Client: What chemical problem does this site on Bacteroidota dihydrofolate reductase pose for an antibody Fv?

The target: MELIIIVAATENNVIGRNGDMPWSLSSDLRYFKNMTWGMPVLMGTNTFKSFGHGKPLPGRFNFILSRNKDLAFDGAVVVNSLDDAIFIAKEKNYKQLYIIGGGEIYKQLLPKVDKVLLTRVHKVVEDGDTFFPELDEKKWVLESSQDFPKDEKNTDPYSFQVWKRK

The starting design: VH: QVQLVQSGAEVKKPGASVKVSCKAFGYDLRFDYIHWVRQAPGQGLEWVGWIIPIVGTTNYAQKFQGRVTMTRDTSISTAYMELSRLRSDDTAVYYCARVSVDESFEAIWGQGTMVTVSS VL: DIQMTQSPSSVSASVGDRVTIACRASESIEIFVNWYQQRPGKAPQLLIYAEDTLESGVPSRFSGSGSGTDFTLTINSLQPEDFATYYCQQTMYKTRTFGGGTKLEIK

A model of the two together, with the target as the first chain:
Amino acid sequence: MELIIIVAATENNVIGRNGDMPWSLSSDLRYFKNMTWGMPVLMGTNTFKSFGHGKPLPGRFNFILSRNKDLAFDGAVVVNSLDDAIFIAKEKNYKQLYIIGGGEIYKQLLPKVDKVLLTRVHKVVEDGDTFFPELDEKKWVLESSQDFPKDEKNTDPYSFQVWKRK
Amino acid sequence: QVQLVQSGAEVKKPGASVKVSCKAFGYDLRFDYIHWVRQAPGQGLEWVGWIIPIVGTTNYAQKFQGRVTMTRDTSISTAYMELSRLRSDDTAVYYCARVSVDESFEAIWGQGTMVTVSS
Amino acid sequence: DIQMTQSPSSVSASVGDRVTIACRASESIEIFVNWYQQRPGKAPQLLIYAEDTLESGVPSRFSGSGSGTDFTLTINSLQPEDFATYYCQQTMYKTRTFGGGTKLEIK
């Protein structure tokens, strides 16, 4: 099972501010949809409520990782461990599992993933409240980067980066 | 077309047990909640419990704790609900349902199984 | 278990009317409420999930609103096929609970 983080973060690793993304990148939303479509995705409860708007992401098998054993949402599978999600994903014959946030989930699971699909948003956000962990270049190598300018549908310049574990 | 097809009506005496089956067609039963809901004649809906078939994890309404057991046989795409120590107030139609709320899957209810408990 | 208190228990209305049905949770369930329609002799059908999202194929005259503990199902311009019993259900916590139901009758 290949474990993949997909995330968009500013130069100072901000991924959220007051429950929202402090940018608007239509191209990143399309990239996210294209990369995750037909795949299992794993997220925290807060990401499910904010990014998913309390609804499962369509066209994807949704896992919610939570320590709260009292939660159960229809259309998603609440798991209490990554290993439970991996087991179920393997039983569905998936070869990849995408981790889509939020900040606590990224921090907890970064040591266990094989690859990071990082959209680097080329701005600095000083009032961010949710962060992606720094990728230690002793452990991670930038495999590729595609750079794009801002335009009418993308508020900031951005790069689609692939990071692999050394 | 996806379906949930339940076993036929049952007549039981007080103190007996009943086991209702719910067979899935057209989709993989293993990976979503299967809910059981009952409705006594002329009454509202009452949630009995759910099972996640792949792992066998169950959760029951407090009223049914100790009397209900939900199981599955994934090799034949079938979920089961067994209710023991039956009373006359267990007389109801028993439904199984998949309540999926994403655009890839629709909510599906079985046709219901009438269970009558009479002496 | 979270109790769901539904009101009214019945309502009489005419075709073309606007009808509202209320549901109150004993503690916050945020947006995690479903609404079901049940016609006589039929299994229930999901109408609305996540408070305000229509299930596929449900007419736009149905709408849901509310959050936290107080929720409303609204039927605008009532049609003959809408005469049925309606149930709310909380779907946040592992132990699901239904409201008592609201029977919508022709008058």

Consultant: The site is mostly loops, mixing charged and hydrophobic side chains, so a binder must cover greasy surface without stranding polar groups. Every structure and binding outcome here is computed rather than measured. H: and L: mark the binder's heavy and light chains; unprefixed residues are the target's. Numbering is sequential along each chain.

Client: Explain what L: phenylalanine 32 to threonine does to binding.

Consultant: It severely impairs predicted binding. L:Phe32 rests against Phe48, Lys49, Gly54 and Phe73. The variant has no reliable pose, but threonine is probably too small to span that patch. The start remains the baseline.

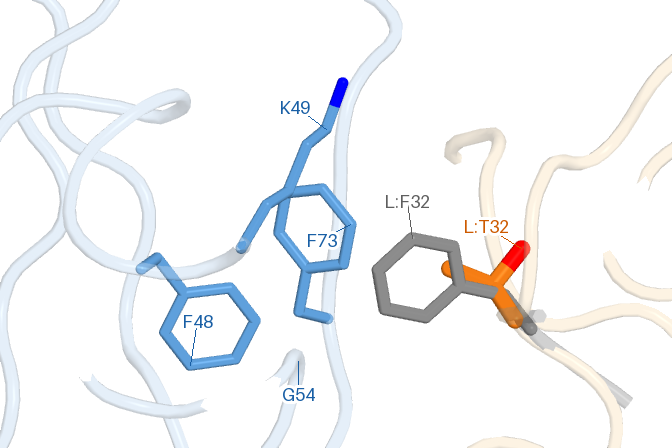
L: phenylalanine 32 (gray) to threonine (orange), with target residues Phe48, Lys49, Gly54 and Phe73 in blue. Dashes in these pictures mark polar contacts in a single prediction; only those that persist from model to model count as bonds in the text.

Client: Would H: valine 99 to lysine with L: phenylalanine 32 to valine be a step backward or forward?

Consultant: A long step backward in predicted binding. H:Val99 normally touches Asp74, which lysine might pair with, yet no convincing complex emerges. Losing the L:Phe32 ring could be enough to explain this, though the changes aren't separated.

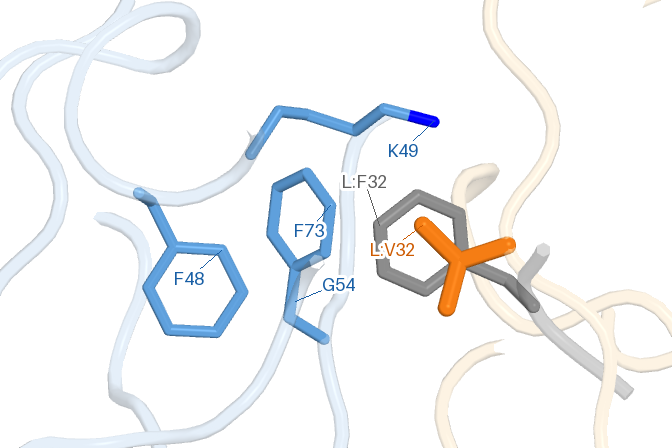
L: phenylalanine 32 to valine, beside Phe48, Lys49, Gly54 and Phe73.

Client: Summarise the consequence of H: tyrosine 33 to leucine with H: valine 99 to isoleucine.

Consultant: Reduced predicted binding. The original residues lie against Ala72 and Asp74 respectively. The new shapes may fit that loop less well, but their placement is uncertain and neither can be blamed alone.

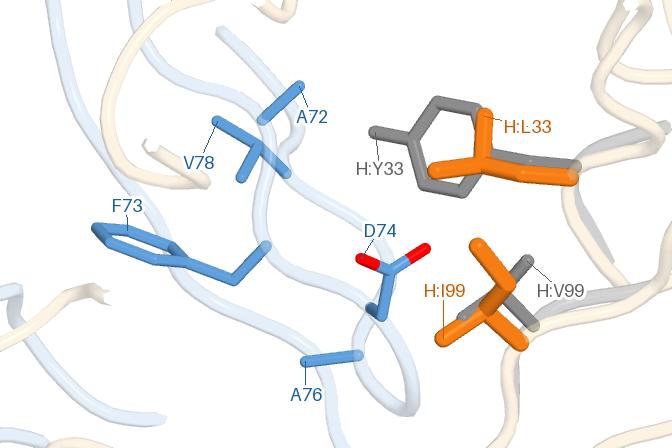
H: tyrosine 33 to leucine and H: valine 99 to isoleucine, near Ala72, Phe73 and Asp74.

Client: Would one anticipate weaker or stronger binding from L: tyrosine 49 to tryptophan with L: arginine 96 to valine?

Consultant: Much weaker binding is predicted, with no dependable pose. Framework residue L:Tyr49 touches Lys55, while L:Arg96 hydrogen-bonds to the Ala72 backbone and forms a salt bridge with Asp74. Valine's side chain can do neither, a plausible cause, although the bulkier tryptophan may contribute.

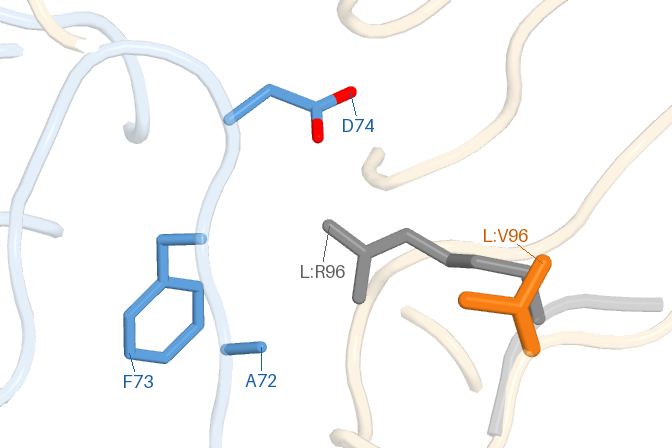
L: arginine 96 to valine, beside Ala72, Phe73 and Asp74.

Client: Should I prioritize L: threonine 53 to glutamate?

Consultant: No particular reason; predicted binding is about the same, so the baseline stays. Glutamate keeps threonine's contact with Lys55 and adds a salt bridge, while H:His35 loses its hydrogen bond to Asp74, among other shifts. The new charge pair may barely repay the cost of shedding water.

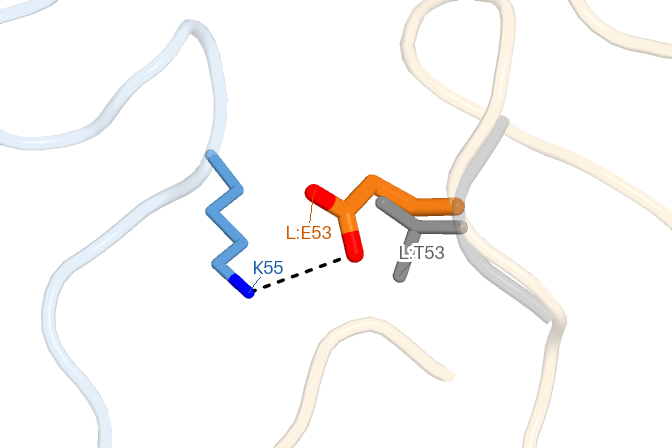
L: threonine 53 to glutamate, beside Lys55.

Client: Explain what H: tyrosine 33 to tryptophan does.

Consultant: It sharply impairs predicted binding. H:Tyr33, in CDR-H1, sits against Ala72. The variant cannot be placed with confidence, so crowding by the larger ring system is only an inference.

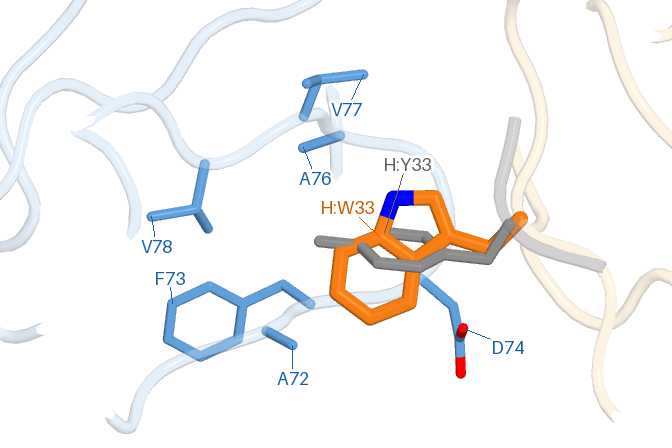
H: tyrosine 33 to tryptophan, laid onto the baseline's pose near Ala72, Asp74 and Val78.

Client: Would L: phenylalanine 32 to tyrosine be a step backward or forward?

Consultant: A step forward in predicted binding, and it becomes the baseline. This CDR-L1 ring still meets Gly54 and Phe73, though here no longer Phe48 or Lys49, and gains a hydrogen bond to the Gly54 backbone. Elsewhere, L:Asp52 pairs with Lys55, while L:Tyr49 and L:Met92 lose contacts. Keeping the ring while adding a hydroxyl probably suits a patch offering both aromatic surface and polar backbone.

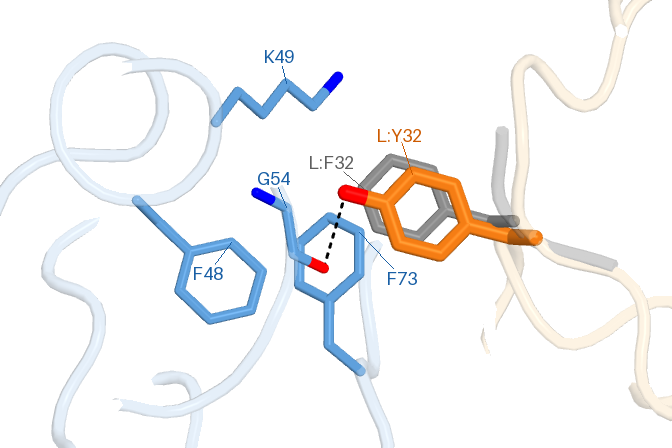
L: phenylalanine 32 to tyrosine, beside Phe48, Lys49, Gly54 and Phe73.

Client: Summarise the consequence of H: aspartate 102 to glutamate with L: threonine 53 to tryptophan.

Consultant: Essentially unaltered predicted binding, so neither is kept. H:Glu102 trades aspartate's Phe61 contact and Lys92 salt bridge for a backbone hydrogen bond with Gly59. L:Trp53 leans on Lys55, to which the baseline's threonine hydrogen-bonds. Gains and losses may cancel.

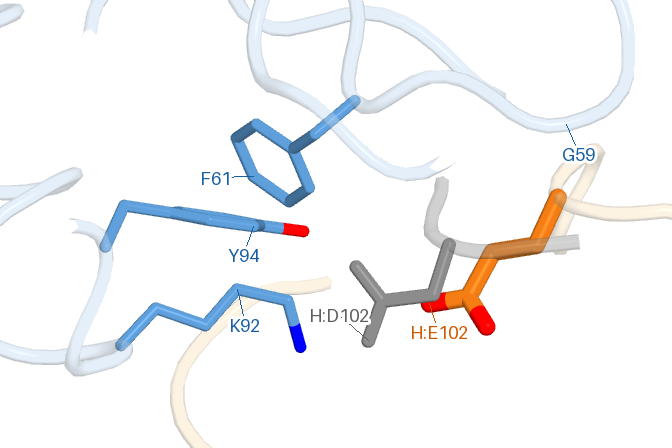
H: aspartate 102 to glutamate, near Gly59, Phe61 and Lys92.

Client: What would one anticipate from H: phenylalanine 31 to tryptophan?

Consultant: Weaker binding is expected. Either ring contacts Phe61, Ile88, Glu91 and Lys92, but the variant loses the salt bridges from H:Arg30 to Glu91 and L:Asp52 to Lys55. The extra bulk may shift the binder, at a cost that new packing elsewhere doesn't repay.

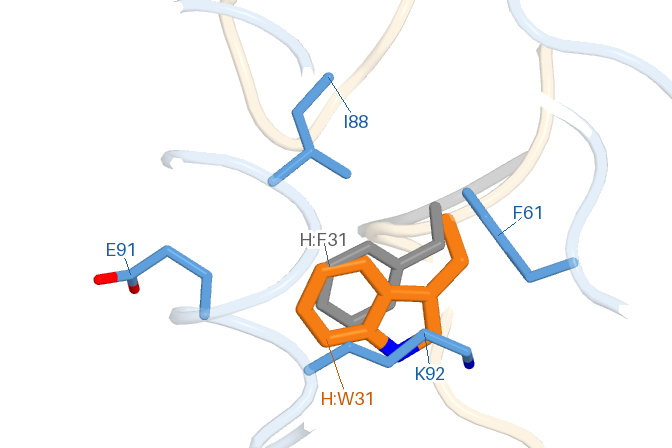
H: phenylalanine 31 to tryptophan, beside Phe61, Ile88, Glu91 and Lys92.

Client: Should I prioritize H: valine 101 to phenylalanine?

Consultant: Not especially; predicted binding hardly moves, and the baseline stands. H:Val101, in CDR-H3, nestles against Phe61, Gly75 and Ala76, whereas phenylalanine only grazes the last two. New contacts elsewhere, including an L:Asn34 hydrogen bond to Asp74, may compensate.

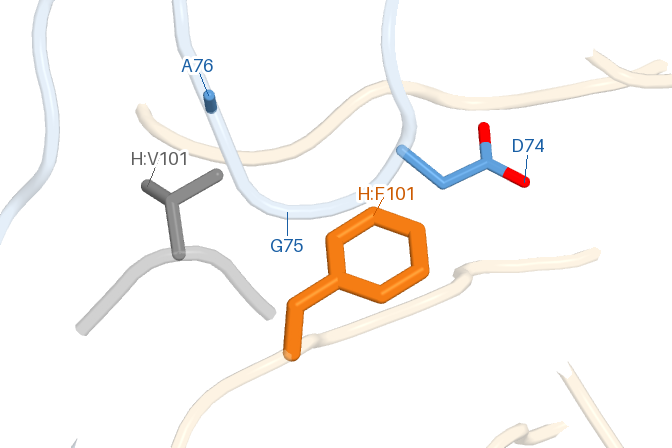
H: valine 101 to phenylalanine, near Asp74, Gly75 and Ala76, with the baseline laid onto the variant's pose.

Client: Explain what H: tyrosine 33 to phenylalanine with L: asparagine 34 to aspartate does.

Consultant: It greatly impairs predicted binding, leaving no trustworthy pose. H:Tyr33, against Ala72, loses its hydroxyl, and L:Asn34, which brushes Asp74, turns negative. Repulsion between the aspartates is plausible, but either change could be responsible.

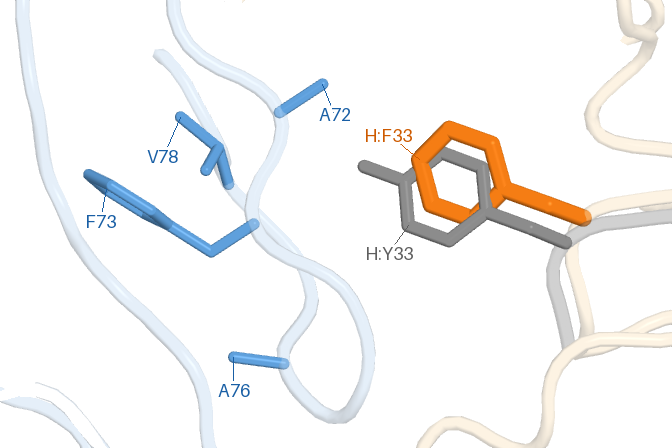
H: tyrosine 33 to phenylalanine, near Ala72, Phe73, Ala76 and Val78.

Client: Would L: threonine 95 to proline with L: arginine 96 to leucine be a step backward or forward?

Consultant: Backward; predicted binding worsens. Leucine only skims Ala72, giving up arginine's hydrogen bond there and its Asp74 salt bridge, which probably matters. Neither L:Thr95 nor L:Pro95 steadily touches the target, but proline could reshape CDR-L3.

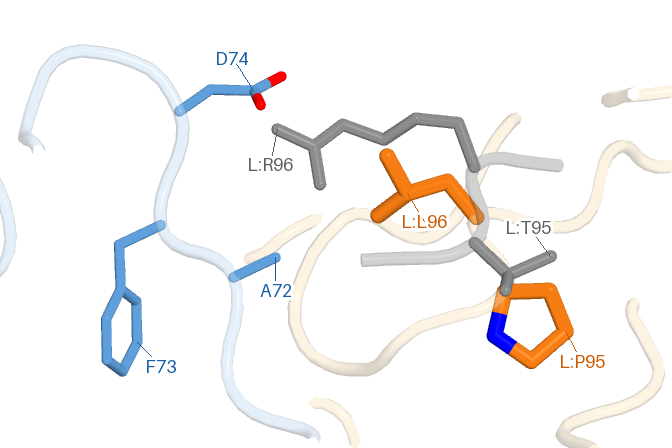
L: threonine 95 to proline and L: arginine 96 to leucine, near Ala72, Phe73 and Asp74.

Client: Summarise the consequence of H: phenylalanine 105 to asparagine with L: tyrosine 32 to methionine.

Consultant: Greatly reduced predicted binding, with the pose unresolved. Two rings disappear: H:Phe105 from beside Asp74, and L:Tyr32 from Gly54 and Phe73, along with its hydrogen-bonding hydroxyl. That fits a need for an aromatic ring in CDR-L1 without isolating it.

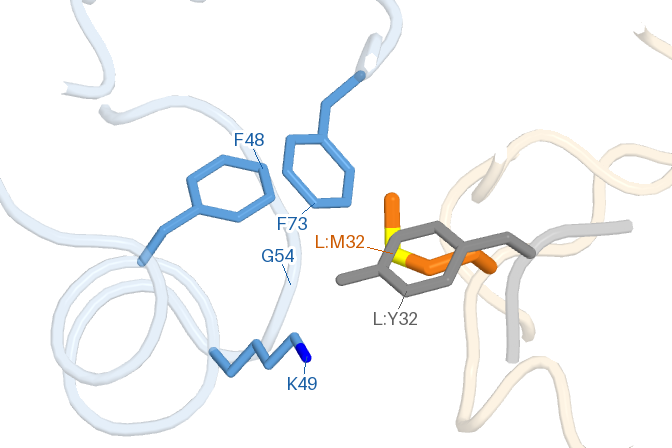
L: tyrosine 32 to methionine, beside Phe48, Lys49, Gly54 and Phe73.

Client: What would one anticipate from H: valine 101 to asparagine with H: glutamate 103 to glycine?

Consultant: Much better binding is expected, and both changes join the baseline. H:Asn101 keeps valine's contacts, reaches Val77, hydrogen-bonds to the Ala76 backbone and pairs backbone to backbone with Asn62. H:Glu103 has no steady partner, whereas H:Gly103 and neighbouring H:Asp102 both form backbone hydrogen bonds with Arg60. Glycine's flexibility may let CDR-H3 settle along the target while asparagine adds polar bonding, but the credit belongs to the pair.

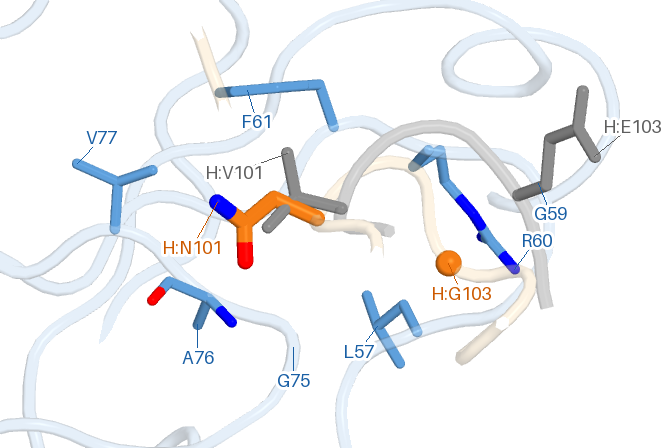
H: valine 101 to asparagine and H: glutamate 103 to glycine, near Arg60, Phe61, Ala76 and Val77.

Client: Which design is best overall?

Consultant: The one carrying L:Tyr32, H:Asn101 and H:Gly103. Its interface is confidently modelled, and its predicted binding is far better than the start's.

Its sequence: VH: QVQLVQSGAEVKKPGASVKVSCKAFGYDLRFDYIHWVRQAPGQGLEWVGWIIPIVGTTNYAQKFQGRVTMTRDTSISTAYMELSRLRSDDTAVYYCARVSNDGSFEAIWGQGTMVTVSS VL: DIQMTQSPSSVSASVGDRVTIACRASESIEIYVNWYQQRPGKAPQLLIYAEDTLESGVPSRFSGSGSGTDFTLTINSLQPEDFATYYCQQTMYKTRTFGGGTKLEIK

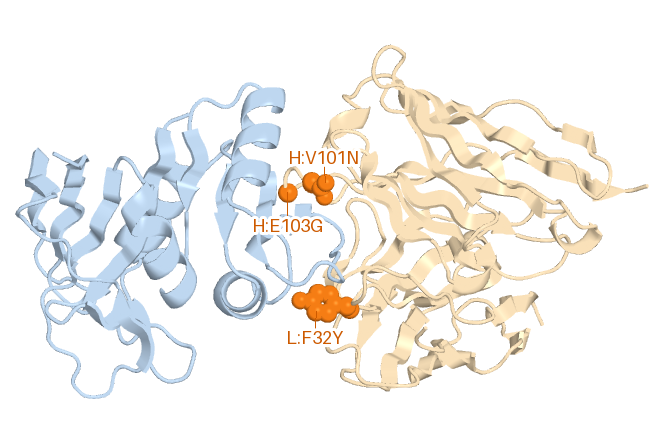
The final complex, with the target pale blue, the binder pale orange and side chains differing from the start as orange spheres.

Client: So what does this target want from a binder?

Consultant: The predictions favor an aromatic ring against Phe48, Gly54 and Phe73, preferably L:Tyr32 with its hydrogen bond. They favor H:Phe31 against Phe61 and the helix bearing Ile88, flanked by hydrophobic H:Ile54. Positive L:Arg96 appears to suit Asp74, with further charge pairs at Lys49, Lys55, Asp70 and Glu91. In CDR-H3, they favor compact, polar H:Asn101 together with flexible H:Gly103, bonding to the target's backbone.

They argue against tryptophan in place of H:Phe31 or H:Tyr33, and against removing the L:Tyr32 ring. Paired changes also suggest keeping L:Arg96 and avoiding negative charge beside Asp74. Another salt bridge to Lys55 brings no clear predicted gain.